# Nanobody recognition of a mixed charged and aromatic surface on a HEAT repeat protein

A surface that mixes acidic, basic and aromatic side chains poses a difficult chemical problem: a binder must cover the nonpolar groups while compensating any charge that it removes from water. The target here, a HEAT repeat domain-containing protein from Actinomycetes, presents such a site across helix, strand and loop, and the binder is a nanobody (VHH). All structures and effects are computed rather than measured, each effect resting on how a predictive model rates the interface.

Target sequence: MISSSRFVLKQDYSVRAVKRLAWDLDWDVVDFRREEAGAFVDIWITYDKRAEIHHVDDEPIGMRYLTVRGEGRDEVTQQIQEKCDLWSHEEARRGLKEAADRSQKLVALYAAALTAPGTQDDDFVGELRMAAMDEDPRVRQAVIIATGYLPWPGLTDLVGKS

Starting nanobody: QVQLQESGGGLVQAGGSLRLSCAASGRTFDVKTTGWFRQAPGKEREFVAAVIWKRGRTYYADSVKGRFTISRDNAKNTVFLQMNSLKPEDTAVYYCAGTDVYSYGGYPDEYDYWGKGTQVTVSS

Predicted complex (target, then binder):
Amino acid sequence: MISSSRFVLKQDYSVRAVKRLAWDLDWDVVDFRREEAGAFVDIWITYDKRAEIHHVDDEPIGMRYLTVRGEGRDEVTQQIQEKCDLWSHEEARRGLKEAADRSQKLVALYAAALTAPGTQDDDFVGELRMAAMDEDPRVRQAVIIATGYLPWPGLTDLVGKS
Amino acid sequence: QVQLQESGGGLVQAGGSLRLSCAASGRTFDVKTTGWFRQAPGKEREFVAAVIWKRGRTYYADSVKGRFTISRDNAKNTVFLQMNSLKPEDTAVYYCAGTDVYSYGGYPDEYDYWGKGTQVTVSS
């Protein structure tokens, strides 16, 4: 079974840092963004062609992440985890609880959604339901958007509110 | 710490050829990609071509593919731009640039080191 893995980059982990990583790991470019607009910055492939790495700029939520697929995914995953500055799911959830302003709260919310496990976590569902009742309408909207990244049954009544 | 010096510009008739050189000195191991950019009066600076020193991969702007060839001489730390079938639209100041990352063009802000430029004028 071939599936993809996602690795959410910290806000200050630059496009140039990803390019340095690509150099160090001998990735080759498959495609790249020639204009500012676009869903990805770069698409890389390992030299042995066993894994593809997409550097995604998810502009609507202001997040950047790497997705990896292919037979070589596990090795690339280990390399990314060792070398990149990444959000963990636990860190993102802690950030959501501790956010000092709207901007921090939205980043943490999206980071938590993007890093969430494949199987439903009921505690996180509860946290999302609490955020869906937030005083700030921007936070409430962001919860709806964030559930689009989570195929969890316990979020079905939130999906599609837009 | 890296100096880039262009040479080989000049005046040439349409359909003619010209070869630009970019010699690097200083901490040349810091340069992993060397590129050529150009800027015509009243226009934005545009990417022309790049060579990545690892394995010598080359990239070209669509407007120059098939007419221009970028190459390198590792022993002399020099990059060349062979420009054939020149058109009046190729008239510009041509800049050599270097960076410490993969760069396949289009992003001048990725380049840290820049030459002073050399004028290329293609008359009709």

Numbering is sequential along each chain and follows no antibody scheme. Mutations are always in the binder. Each design is built from, and compared with, the best one so far, called the reference.

## Salt bridges of CDR2 and CDR3

The first design combines K54Y in CDR2 with D112E in CDR3 and ranks far worse than the starting nanobody. In that reference, binder Lys54 forms a salt bridge with target Asp26, lies against target Trp23 and hydrogen-bonds to its backbone, while binder Asp112 pairs with target Arg16. The variant has no reliable pose. Tyrosine removes a charge whereas glutamate keeps one, which makes position 54 the likelier cause, although neither mutation is isolated.

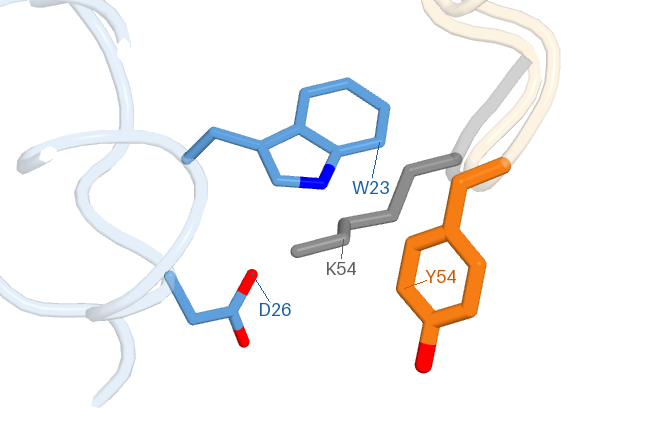
K54Y laid onto the reference pose near target Trp23 and Asp26, with the old side chain in gray, the new one in orange and target residues in blue. These views use one predicted model apiece and draw its polar contacts as dashes; the text goes by what most predictions agree on, which may be fewer bonds.

K54T with D112W is predicted to weaken binding greatly. Both replacements are neutral, so neither can keep the original salt bridge, to target Asp26 or Arg16 respectively. Lost charge pairing in two loops is a plausible explanation, but the modelled complex is too uncertain to show it.

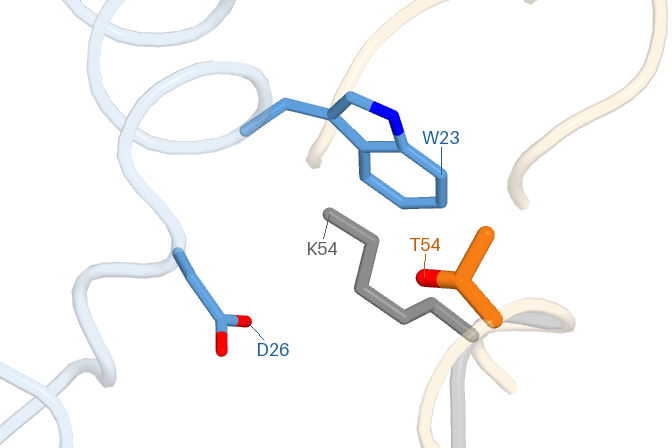
K54T laid onto the reference pose, with target Trp23 and Asp26.

## The aromatic patch and its rim

A design carrying R57I and Y102F ranks worse. In the reference, binder Arg57 in CDR2 pairs with target Asp28. Binder Tyr102 in CDR3 rests against target Ala22, Trp23 and Trp44 and hydrogen-bonds to the backbone of Trp27. The mutations delete a charge and a hydroxyl together, and without a dependable pose their contributions remain unclear.

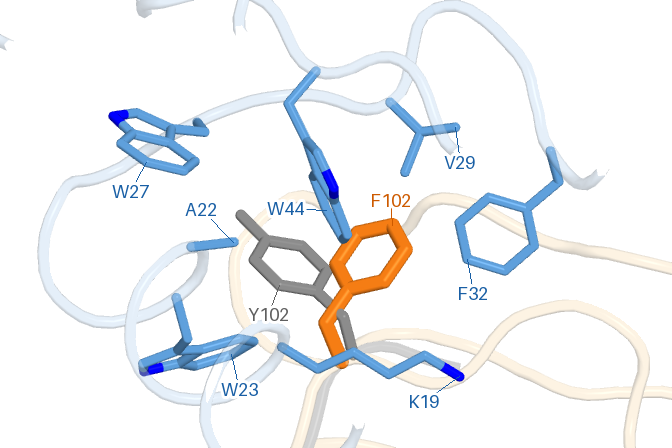
Y102F among target Lys19, Ala22, Trp23, Trp27, Val29, Phe32 and Trp44.

Together, I52F, Y102F and D112E are expected to reduce affinity. Binder Ile52, which touches target Trp23 from CDR2, becomes a bulkier ring, binder Tyr102 again loses its hydroxyl, and the acid facing target Arg16 grows by one carbon. Crowding near Trp23 is conceivable, but the new contacts cannot be assigned.

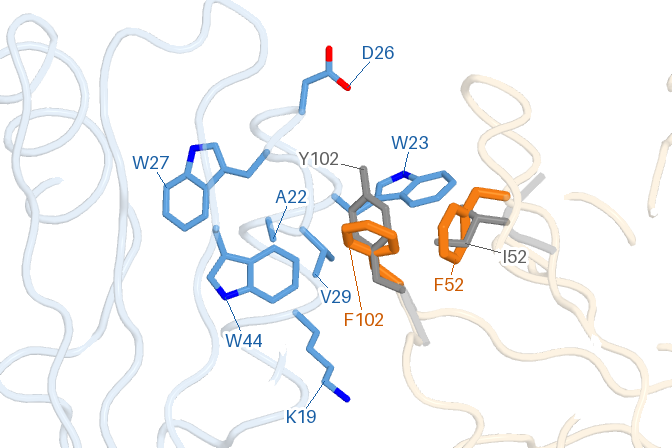
Y102F and I52F, with target residues including Trp23, Trp27 and Trp44.

The combination of Y59V, T99V and Y104M is predicted to be harmful. In the reference, binder Tyr59 in CDR2 contacts target Val29, and binder Thr99 in CDR3 hydrogen-bonds to target Arg16. Binder Tyr104, also in CDR3, covers target Val29, Phe32, Asp42 and Trp44, with a hydrogen bond to Asp42. Removing two rings may leave this surface poorly covered, though the variant's placement is uncertain.

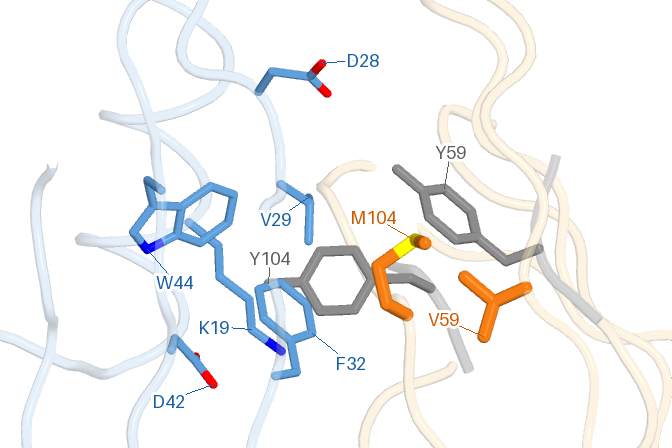
Y104M and Y59V, with target residues including Val29, Phe32, Asp42 and Trp44.

A large drop in predicted affinity follows Y59W, E110R and D112N. Binder Glu110 in CDR3 normally pairs with target Lys19, and its backbone hydrogen-bonds to target Arg16, the partner of binder Asp112. No trustworthy pose emerges. Reversing one charge and neutralizing another probably suits this basic helix badly, and the larger ring near target Val29 may also contribute.

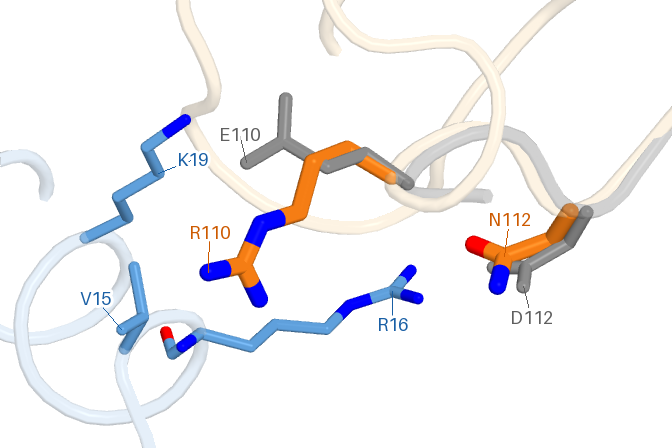
E110R and D112N laid onto the reference pose, with target Val15, Arg16 and Lys19.

The single CDR3 mutation D109F ranks worse. Both the aspartate and the phenylalanine only graze target Arg16, so the contacts do not explain the result.

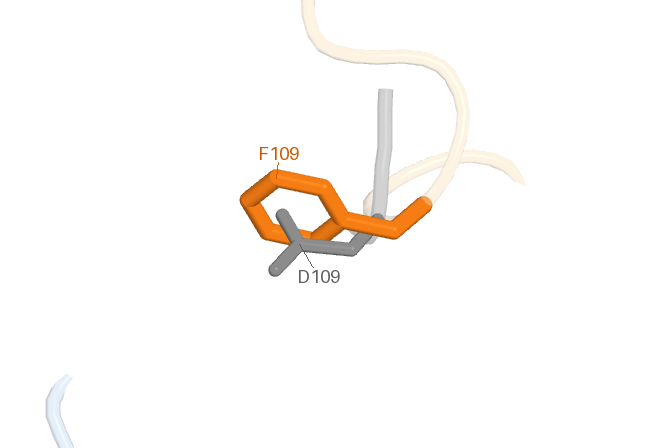
D109F, with no target residue near enough to be drawn.

R57Y, Y59L and V101I are jointly predicted to weaken binding. In CDR3, binder Ile101 keeps the valine's contact with target Arg16 and adds Lys19. However, the new residues at 57 and 59 make no lasting contact, giving up target Asp28 and Val29. Binder Arg55 picks up a salt bridge to Asp28, while binder Tyr104 loses target Trp44. The losses appear to outweigh the gains.

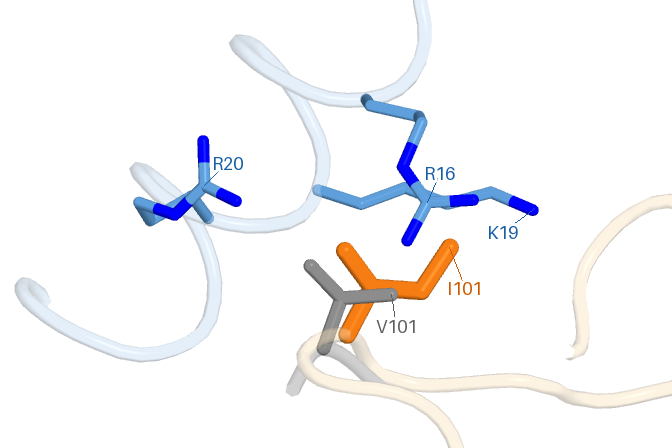
V101I beside target Arg16, Lys19 and Arg20.

Pairing Y104W with E110S is expected to reduce affinity. Tryptophan enlarges the ring that sits against target Val29 and Phe32, and serine cannot keep the glutamate's salt bridge to target Lys19. Either could be responsible, and the variant cannot be placed reliably. The starting nanobody remains the reference.

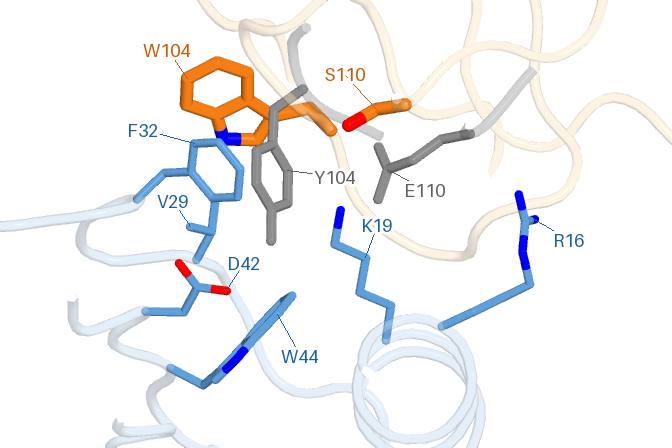
Y104W and E110S, with target Arg16, Lys19, Val29, Phe32, Asp42 and Trp44.

## The target's Asp26 loop and neighbouring strands

K54R alone is predicted to strengthen binding. Arginine preserves all of the lysine's interactions: the salt bridge to target Asp26, the contact with target Trp23 and the hydrogen bond to its backbone. It also packs against Asp26, suggesting that the broad, flat guanidinium group fills this position better while supplying the same charge. This design becomes the reference.

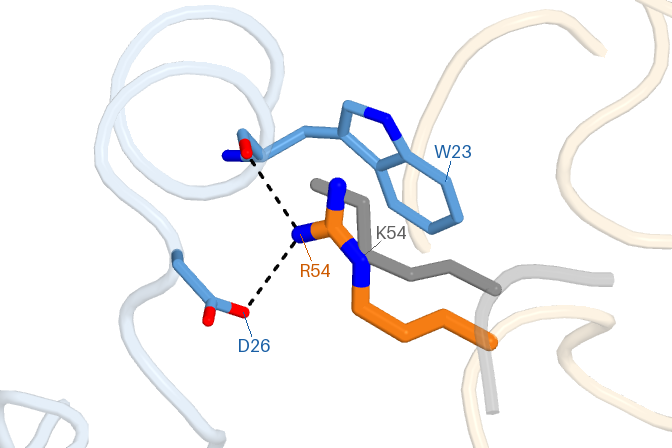
K54R with target Trp23 and Asp26.

Y104F is predicted to be harmless, ranking about level with the reference. Phenylalanine stays against target Val29, Phe32 and Trp44 but gives up Lys19 and Asp42, including the hydrogen bond to the latter. The hydroxyl thus seems to add little, perhaps because water serves Asp42 equally well. The reference keeps its tyrosine.

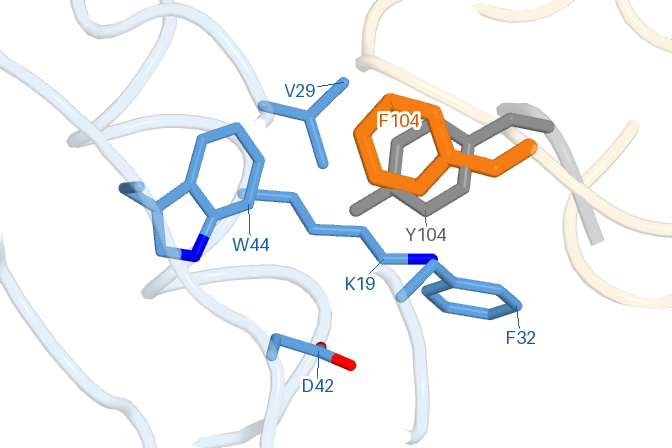
Y104F with target Lys19, Val29, Phe32, Asp42 and Trp44.

With R55S in CDR2, the design ranks far worse. Binder Arg55 forms a salt bridge with target Asp26 and leans on target Tyr47, whereas serine holds no stable contact. This single mutation shows that the position matters in the model, probably because arginine offers both charge and reach.

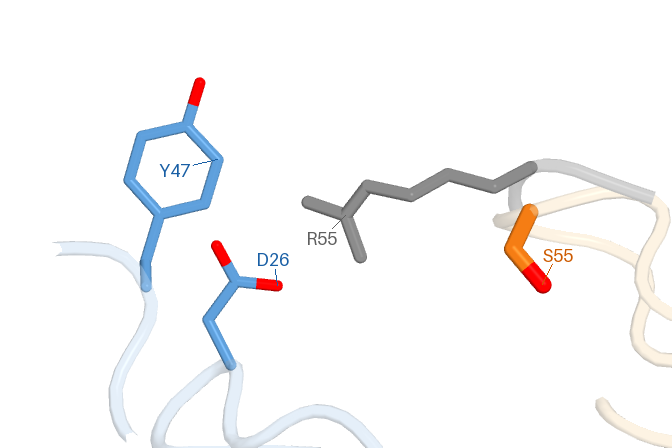
R55S with target Asp26 and Tyr47.

R55H with Y104H is expected to reduce affinity sharply. Binder His55, shorter than arginine and mostly uncharged, engages neither target Asp26 nor Tyr47. Of the tyrosine's partners, binder His104 retains only target Phe32. Given the serine result, losing Arg55 could suffice, so the cost of His104 is unknown.

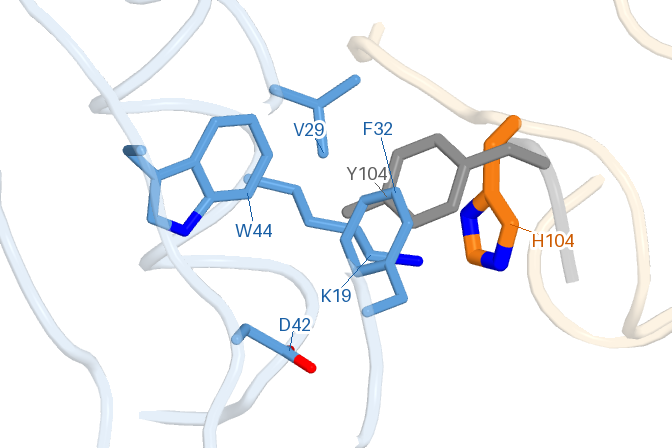
Y104H with target Lys19, Val29, Phe32, Asp42 and Trp44.

The design with F29S, Y102I and Y104F ranks better. Binder position 29, in CDR1, has no persistent target contact before or after. Binder Ile102 remains against target Trp23 and Trp44, but loses Ala22 and the hydrogen bond to the Trp27 backbone. Binder Phe104 keeps only target Val29 and Phe32, and binder Ile52 no longer packs against target Trp23. These sparser contacts do not explain the gain. Since Y104F alone is neutral, the benefit presumably comes from one of the other mutations or from the combination. All three are carried forward.

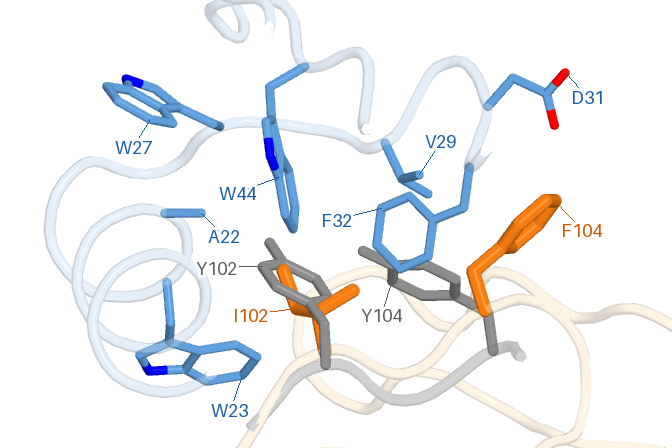
Y102I and Y104F, with target residues including Trp23, Val29, Phe32 and Trp44.

Introducing R54F and R57W is predicted to be very harmful. In the reference, binder Arg54 pairs with target Asp26, while binder Arg57 pairs with target Asp28 and hydrogen-bonds to the backbone of target Val29. No convincing pose is found, consistent with neutral rings being poor partners for these carboxylates.

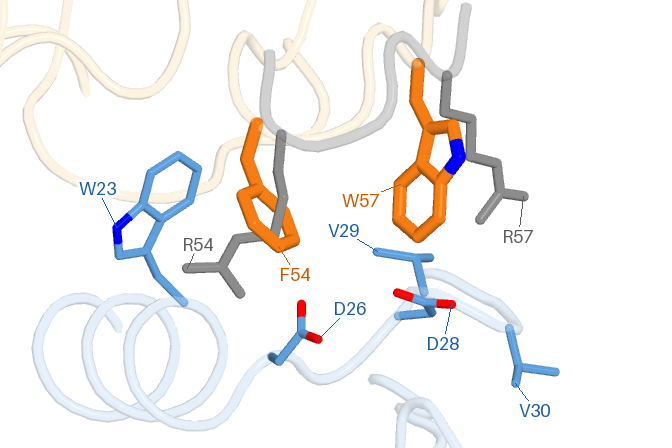
R54F and R57W, with target Trp23, Asp26, Asp28, Val29 and Val30.

I52L, R54W and R57K together rank far worse. Binder Ile52 only brushes target Trp23 and Val29, and lysine conserves the charge facing target Asp28, so suspicion falls on the tryptophan, which cannot form a salt bridge with target Asp26. That reading is tentative, since the pose is unresolved and three residues change at once.

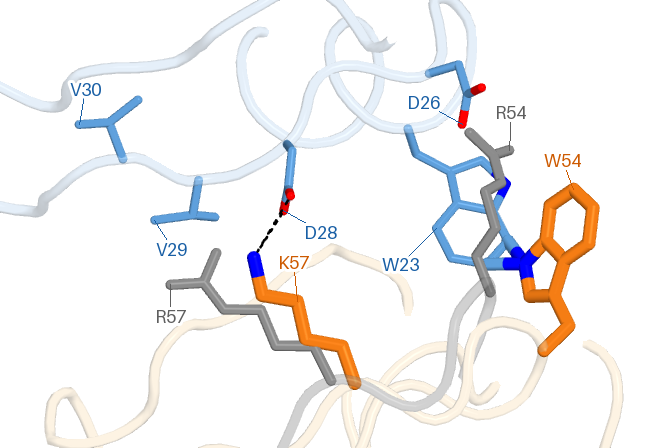
R54W and R57K, with target Trp23, Asp26, Asp28, Val29 and Val30.

## The basic helix and the strand edge

T99V with D100E, both in CDR3, is expected to enhance affinity. The threonine's hydrogen bond to target Arg16 gives way to a glancing contact from valine. Binder Asp100 has salt bridges to target Arg16 and Arg20, but glutamate finds no steady partner, and the backbone of binder Glu110 also loses its hydrogen bond to Arg16. The contacts therefore do not account for the improvement. Both mutations enter the reference, and neither can be credited alone.

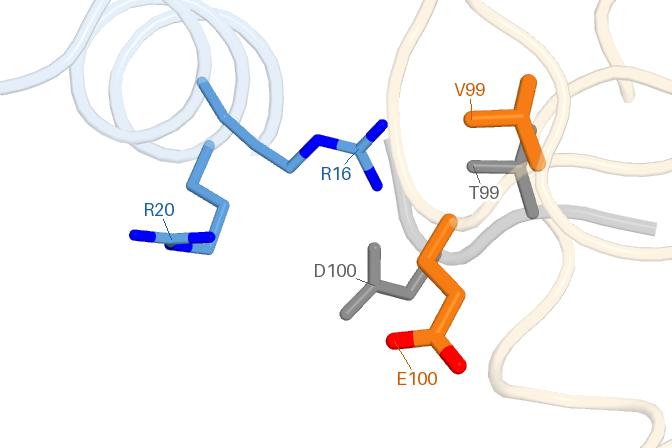
D100E and T99V with target Arg16 and Arg20.

R57V on its own is predicted to weaken binding. The arginine pairs with target Asp28, touches target Val29 and hydrogen-bonds to its backbone, and valine does none of this. Binder Arg55 gains a salt bridge to Asp28, binder Ile102 exchanges target Val29 for Ala22, and binder Phe104 loses target Asp31. As in the design containing R57Y, help from Arg55 apparently cannot replace a long, basic side chain at 57.

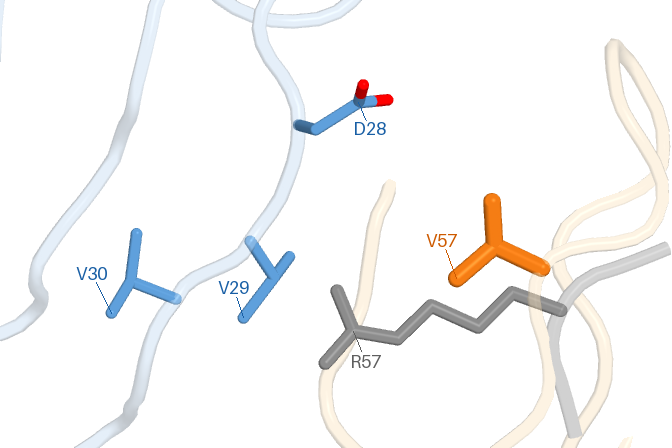
R57V with target Asp28, Val29 and Val30.

## The assembled interface

The best design overall carries F29S, K54R, T99V, D100E, Y102I and Y104F. It ranks far better than the starting nanobody, and its interface is predicted with confidence.

Final nanobody: QVQLQESGGGLVQAGGSLRLSCAASGRTSDVKTTGWFRQAPGKEREFVAAVIWRRGRTYYADSVKGRFTISRDNAKNTVFLQMNSLKPEDTAVYYCAGVEVISFGGYPDEYDYWGKGTQVTVSS

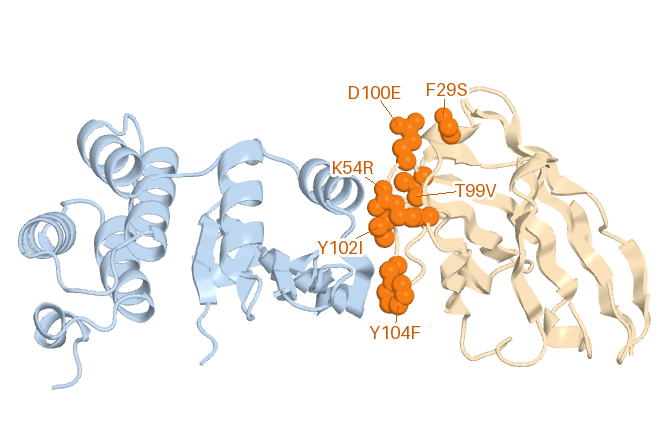
The whole final complex, with the target in pale blue, the binder in pale orange and side chains that differ from the start as orange spheres.

The predictions favor a binder that meets this site in three zones. At the acidic edge, they favor arginines at binder positions 54, 55 and 57, facing target Asp26 and Asp28, and each is supported by a single mutation. At the nonpolar centre, binder Lys32 and Ile102 lie against target Trp23, Ile102 also reaches target Val29 and Trp44, and binder Phe104 covers target Val29, Asp31 and Phe32. Hydrophobic side chains serve at 102 and 104 without tyrosine hydroxyls.

On the basic side, binder Val101 lies along target Arg16, Lys19 and Arg20, and binder Tyr107 rests on target Arg34. Binder Glu110 pairs with target Lys19 and Arg34, and binder Asp112 with target Arg16. Keeping both acids appears preferable, although they are only ever changed alongside other residues, whereas the salt bridges from position 100 seem dispensable.

The predictions disfavor short or uncharged replacements for the CDR2 arginines, as well as phenylalanine in place of binder Asp109. Above all, they favor long, positively charged side chains in CDR2 beside a CDR3 that covers the aromatic patch with hydrophobic ones.